# Substitutions in a minibinder against a Vendettavirus helix-turn-helix protein

The binder covers a largely hydrophobic, helical surface of a Vendettavirus helix-turn-helix DNA binding protein, along with the protein's N-terminal segment. All structures and binding outcomes here are computational estimates, and none has been measured.

Target: MLEIPRDVMRLVESNVITLSDLGVLVVLSAIADEAGRVVRSYRDLAVLCGYRKSDSVAERLRSLESAGLIEREGRTGFRGERFANMYQLTYEGAQSV

Starting binder: MRKERLTLTMIRIAKLANTILAIIGGGDPNSERLRRQARFAAALYRRLLRIAARARGRRSPREVEIEMFETFLELIDEAARQ

Backbone model:
Amino acid sequence: MLEIPRDVMRLVESNVITLSDLGVLVVLSAIADEAGRVVRSYRDLAVLCGYRKSDSVAERLRSLESAGLIEREGRTGFRGERFANMYQLTYEGAQSV
Amino acid sequence: MRKERLTLTMIRIAKLANTILAIIGGGDPNSERLRRQARFAAALYRRLLRIAARARGRRSPREVEIEMFETFLELIDEAARQ
């Protein structure tokens, strides 16, 4: 499991992210590979995080992205196809050298 | 209302802890690992109850919840290091 820096709690304290956002980040940190990457659908993440609707986890992920804690890589294909999203954890200590 | 909010937060943290311990442990059926996980869950819950009890009427529910999550992160990091 990737270790989450305690500086992330400062973002919670200042309302940059919510405690719900933090809960999702903890799950992402637990499932991330050594490069800090997670390849999961919104549905898989919703199940892991205990959400009934995948849209709820999507909102948490957008908040984490806006705070600079993750970067999303994943595109809808040119024919509207959806690929599994890839997330890169970008907090300090998430990425291997 | 204050008690109910903090109780819901402790339940949420407990559910997160169960999820994370299952991920870290890989679902190992080893009885010693299960006992360690049970001890962790009990210790976490006791710490959260103590935080709630000490904070009664003195801090906002949000401040208490932040301390609960900080405590959770400390214990999870310790468990992950084994």

The 82-residue binder meets this surface with helices 1 and 3. Each trial modifies the best design so far, called the parent, and is compared with it.

## Trial 1: D77N

The D77N variant is predicted to bind more avidly than the parent. In helix 3, D77 sits close to the like charge of target E3. Asparagine stays against E3, reaches I4 and hydrogen bonds to its backbone, while binder A80 gains contact with M1 and R81 forms a salt bridge with E3. Trading repulsion for a hydrogen bond plausibly explains the gain. D77N is carried forward.

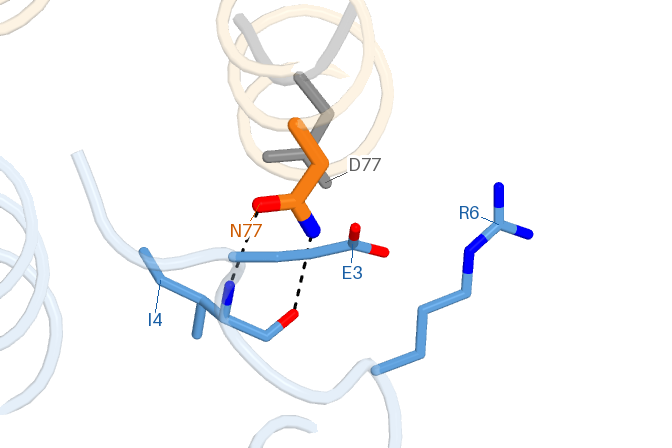
D77N near target E3, I4 and R6, with the old side chain gray, the new one orange and target residues blue. Each close-up shows one of several predicted models, with close polar atoms joined by dashes; the text counts only contacts that most of the models share.

## Trial 2: I20M + A80Y

With I20M + A80Y, predicted binding worsens. In helix 1, I20 rests against target M1, V26, V27 and A30; methionine keeps only V26 and A30. Y80, in helix 3, keeps the M1 contact, hydrogen bonds to its backbone and reaches L2, but binder I76 loses M1. The larger ring may disturb the target's N-terminus, though either substitution could be responsible. The parent stays.

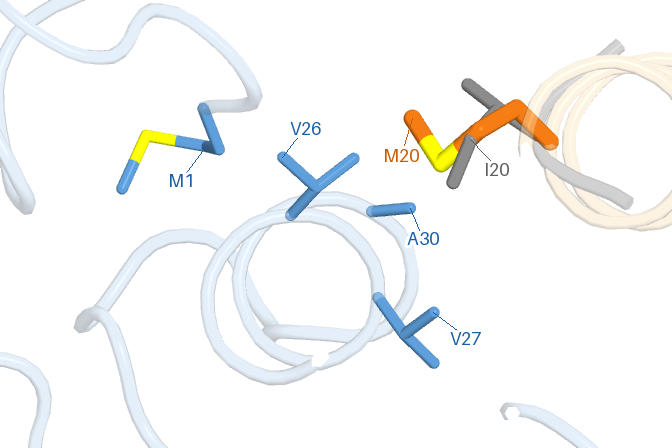
I20M with target M1, V26, V27 and A30.

## Trial 3: L16V

L16V sharply reduces predicted binding. L16 of helix 1 lies over target G23, where the lack of a side chain leaves room for a binder residue. The shorter valine touches V26 instead, while binder I20 loses V27 and I66 loses V12. Leucine's reach appears to help seat both helices, and it is retained.

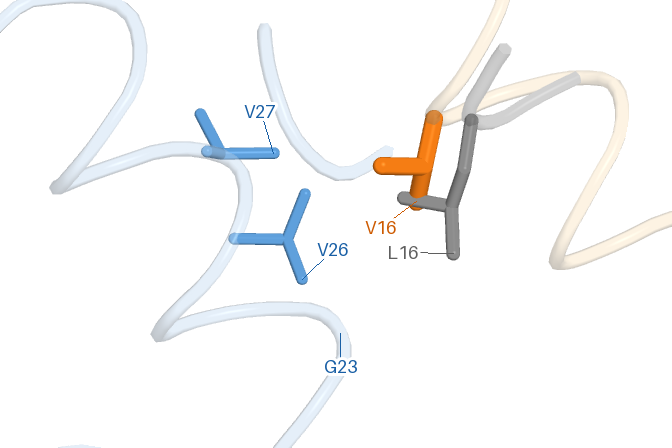
L16V with target G23, V26 and V27.

## Trial 4: I23M + F69N

Predicted affinity falls steeply after I23M + F69N. In the parent, I23 of helix 1 contacts target A30 and I31, and F69 of helix 3 covers L19 and L22. The variant cannot be placed reliably, so its contacts are unknown. Replacing an aromatic ring with a small polar amide against two leucines is a plausible cause, but it cannot be separated from I23M. Neither is kept.

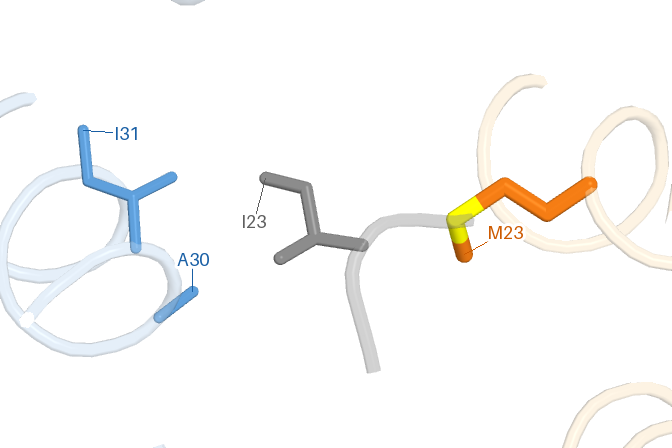
I23M by target A30 and I31, with the variant laid onto the parent's pose.

## Trial 5: R12H + E65I

The R12H + E65I variant is expected to bind less avidly than the parent. R12 of helix 1 grazes target S20 and Y51, whereas the shorter histidine finds no lasting partner. Position 65 in helix 3 only brushes L19 with either side chain, and binder I66 loses V12. These modest changes do not clearly explain the decline. The parent stays.

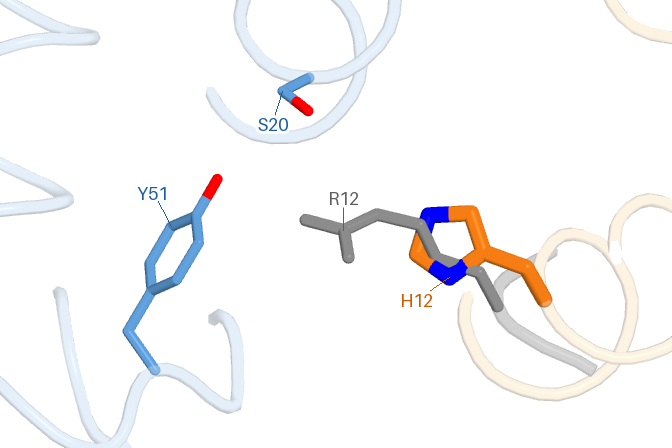
R12H near target S20 and Y51.

## Trial 6: I20A + E70R

For I20A + E70R, the prediction is improved binding. Alanine gives up the hydrophobic contacts of I20 and only skims target V26 and A30. In helix 3, E70 lies against M9 but near the like charge of E13; arginine keeps M9 and forms a salt bridge with E13. Binder F69 also gains M9. The charge reversal is an appealing explanation, although neither substitution is tested alone. Both are carried forward.

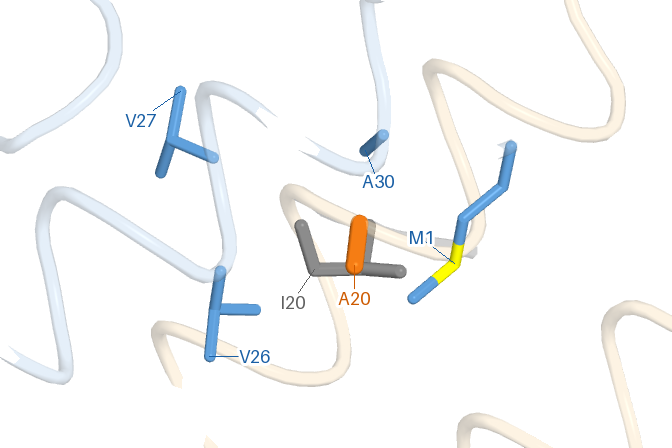
I20A with target M1, V26, V27 and A30.

## Trial 7: A20G + R81Q

A20G + R81Q greatly weakens modelled binding. Glycine retains only a faint contact with target A30, and Q81 in helix 3 replaces the E3 salt bridge with a hydrogen bond. Binder T19 gains L48, but F69 loses M9. Glycine may destabilize helix 1, and the lost charge pairing may also matter. Both are discarded.

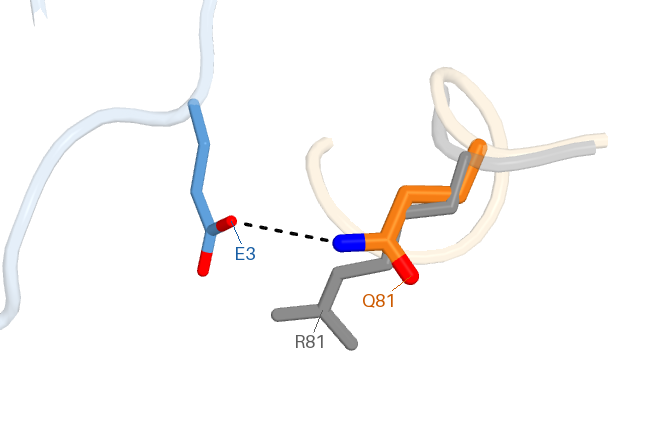
R81Q beside target E3.

## Trial 8: I76V

Computed affinity decreases with I76V. This helix 3 position touches target M1 with either side chain. Elsewhere, binder F69 loses M9, while T19 gains L48 and R81 adds contact with E3. Valine, one carbon smaller, perhaps fills the space beside M1 less well. I76 stays.

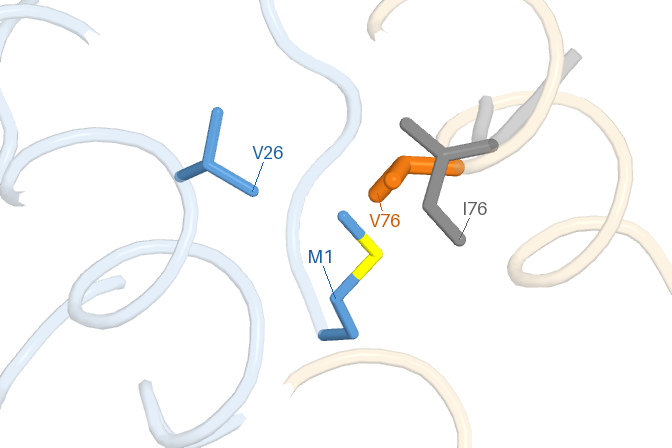
I76V with target M1 and V26.

## Trial 9: R62N + E74D

The R62N + E74D variant is predicted to bind far less avidly than the parent. Both positions are in helix 3: R62 hydrogen bonds to target N15 and the backbone of V12, while E74 only grazes R6. No dependable arrangement of the complex emerges for the variant. Asparagine may be too short to make arginine's bonds, though E74D could contribute. Neither is kept.

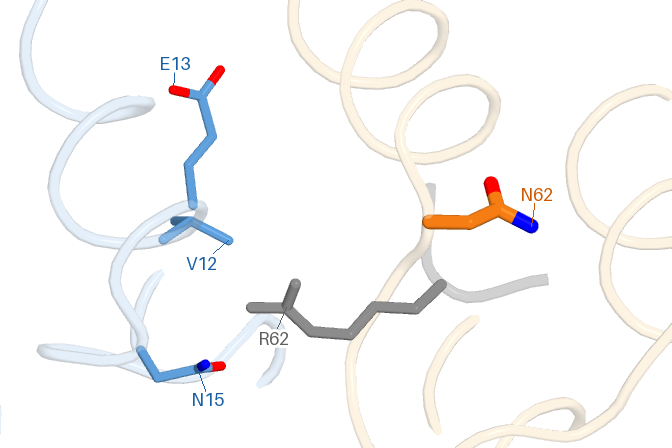
R62N near target V12, E13 and N15.

## Trial 10: K15F + L73I

With K15F + L73I, predicted binding improves. K15 of helix 1 has no persistent partner, whereas phenylalanine lies against target L48, C49 and G50, and binder R12 gains a hydrogen bond to the C49 backbone. In helix 3, I73 keeps leucine's contacts with I4 and L22 but loses M9, as do binder I66 and F69. The newly covered patch may outweigh those losses, but the substitutions are not separated. Both are carried forward.

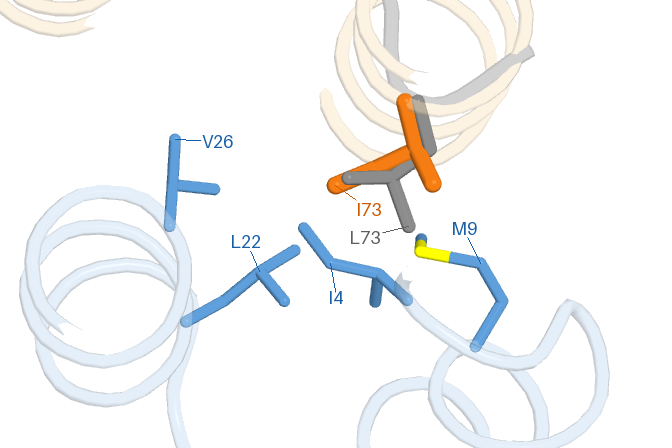
L73I with target I4, M9, L22 and V26.

## Trial 11: I13V

I13V markedly reduces predicted binding. Neither residue at this helix 1 position engages the target consistently, yet binder F15 loses L48. I13 may support the helix from within the binder, although the contacts alone do not account for so large a drop. I13 stays.

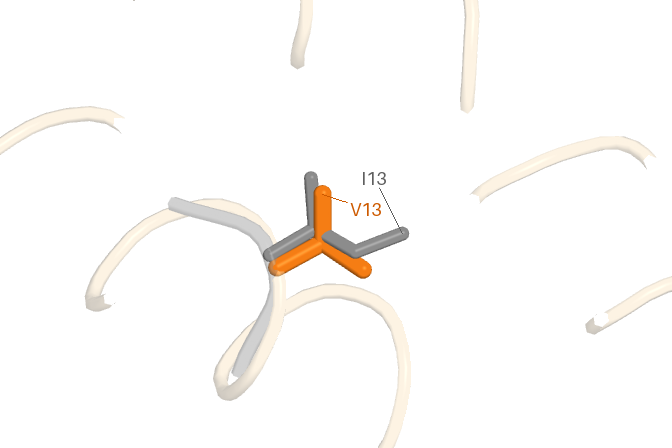
I13V, with no target residue close enough to draw.

## Trial 12: Q82D

Predicted affinity is maintained after Q82D. The binder's last residue lies in a loop and makes no sustained target contact in either form, which probably explains why the added charge matters little. The parent stays.

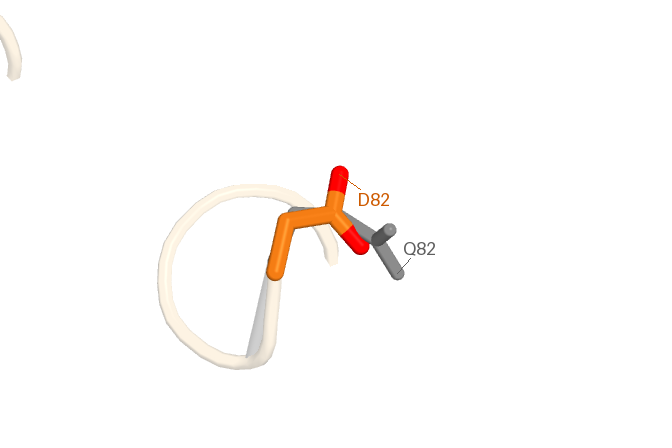
Q82D, with no target residue within drawing range.

## Trial 13: I23A + I76V

The I23A + I76V variant is expected to bind less avidly than the parent. A23 still touches target A30 and I31, and V76 still touches M1. Binder T19 gains contact with V27 and a hydrogen bond to the L48 backbone. Since I76V alone is unfavorable in an earlier parent, it is the likelier cause. Neither is kept.

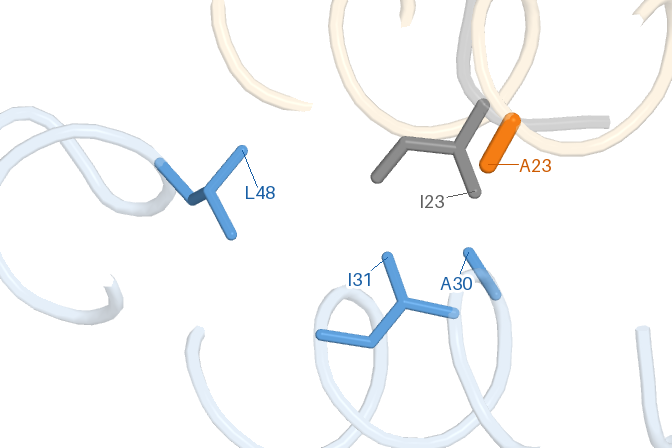
I23A with target A30, I31 and L48.

## Trial 14: A43K

With A43K, modelled binding holds. Position 43 is in helix 2, and neither side chain engages the target. Binder I73 loses L22 at no evident cost. The parent stays.

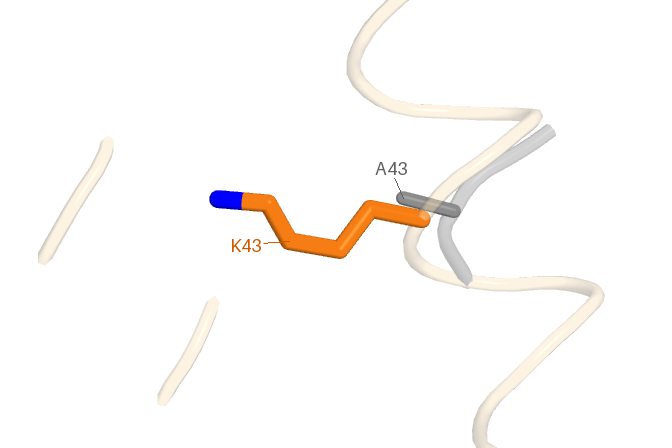
A43K, with no target residue near enough to show.

## Trial 15: I23A + P61A

I23A + P61A leaves predicted binding about as it was. A23 preserves the contacts with target A30 and I31, and binder T19 again gains V27 and the L48 backbone, perhaps offsetting the smaller side chain. Position 61 in helix 3 has no regular target partner before or after. The parent stays.

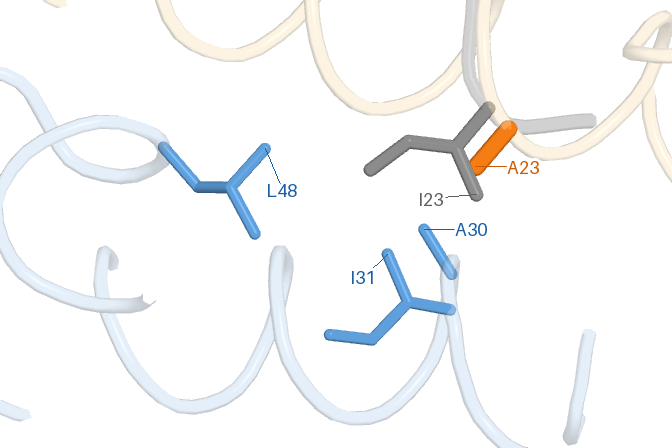
I23A beside target A30, I31 and L48.

## Trial 16: N77S

Computed affinity decreases after N77S. Serine gives up contact with target E3 and I4, including the I4 backbone hydrogen bond, and bonds to the L2 backbone instead. Binder I76 gains L2, but I24, I76 and A80 all lose M1. Asparagine seems to combine a neutral charge with the length needed to hold the target's N-terminus in place. N77 stays.

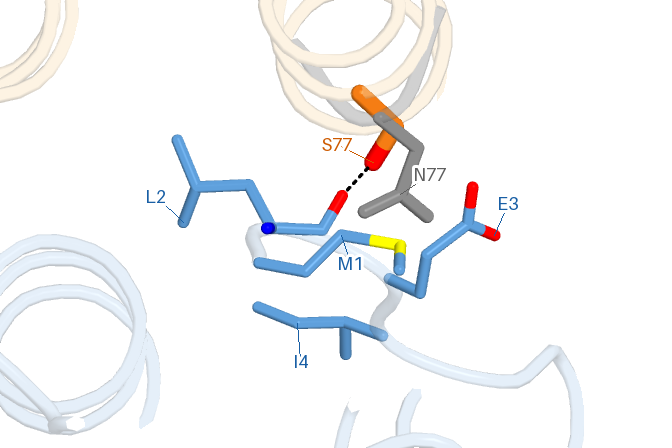
N77S with target M1, L2, E3 and I4.

## Trial 17: I23A + T71S

The I23A + T71S variant is expected to bind about as well as the parent. A23 keeps target A30 and I31, binder T19 again reaches V27 and the L48 backbone, and position 71 in helix 3 stays out of steady contact. This supports the inference that alanine is tolerated at 23 and that I76V drives the decline in trial 13. The parent stays.

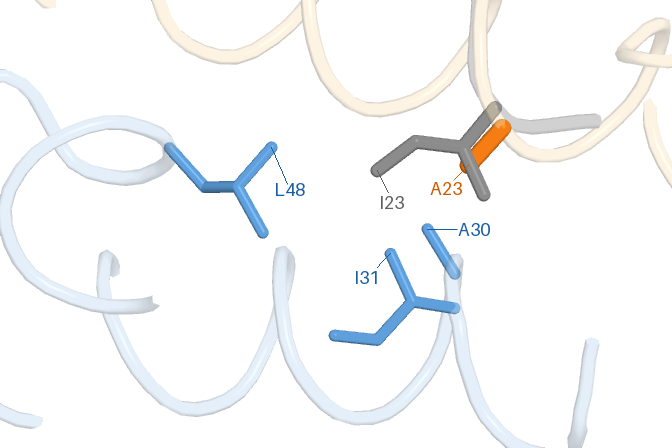
I23A alongside target A30, I31 and L48.

## The best design

The trial 10 design, carrying K15F + I20A + E70R + L73I + D77N, is the best overall. It is predicted to bind far better than the starting binder, with a confidently modelled interface.

Final binder: MRKERLTLTMIRIAFLANTALAIIGGGDPNSERLRRQARFAAALYRRLLRIAARARGRRSPREVEIEMFRTFIELINEAARQ

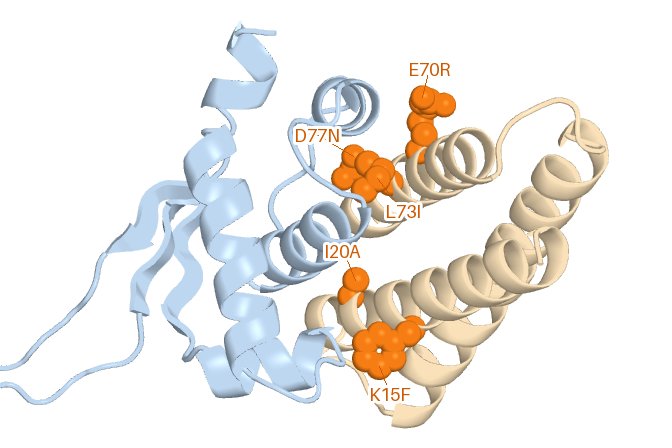
The final complex, with the target pale blue, the binder pale orange and side chains that differ from the start as orange spheres.

## What this target wants from a binder

The predictions favor a hydrophobic center: binder L16 over target G23, F69 against L19 and L22, F72 on V26, I73 by I4 and L22, and I76 on M1. Aromatic F15 extends this to target L48 through G50. Alanine can serve at binder positions 20 and 23.

Around that center, they favor long, basic binder side chains: R70 paired with target E13, R81 with E3, R62 bonded to N15 and the V12 backbone, and R12 to the C49 backbone. Neutral N77 suits the I4 backbone. Support for the individual arginines, F15, F69 and I73 comes from contacts and paired substitutions, so their separate contributions remain uncertain.

The predictions disfavor acidic residues facing target E3 or E13, serine at binder position 77, and shortening L16, I76 or even the non-contacting I13 to valine.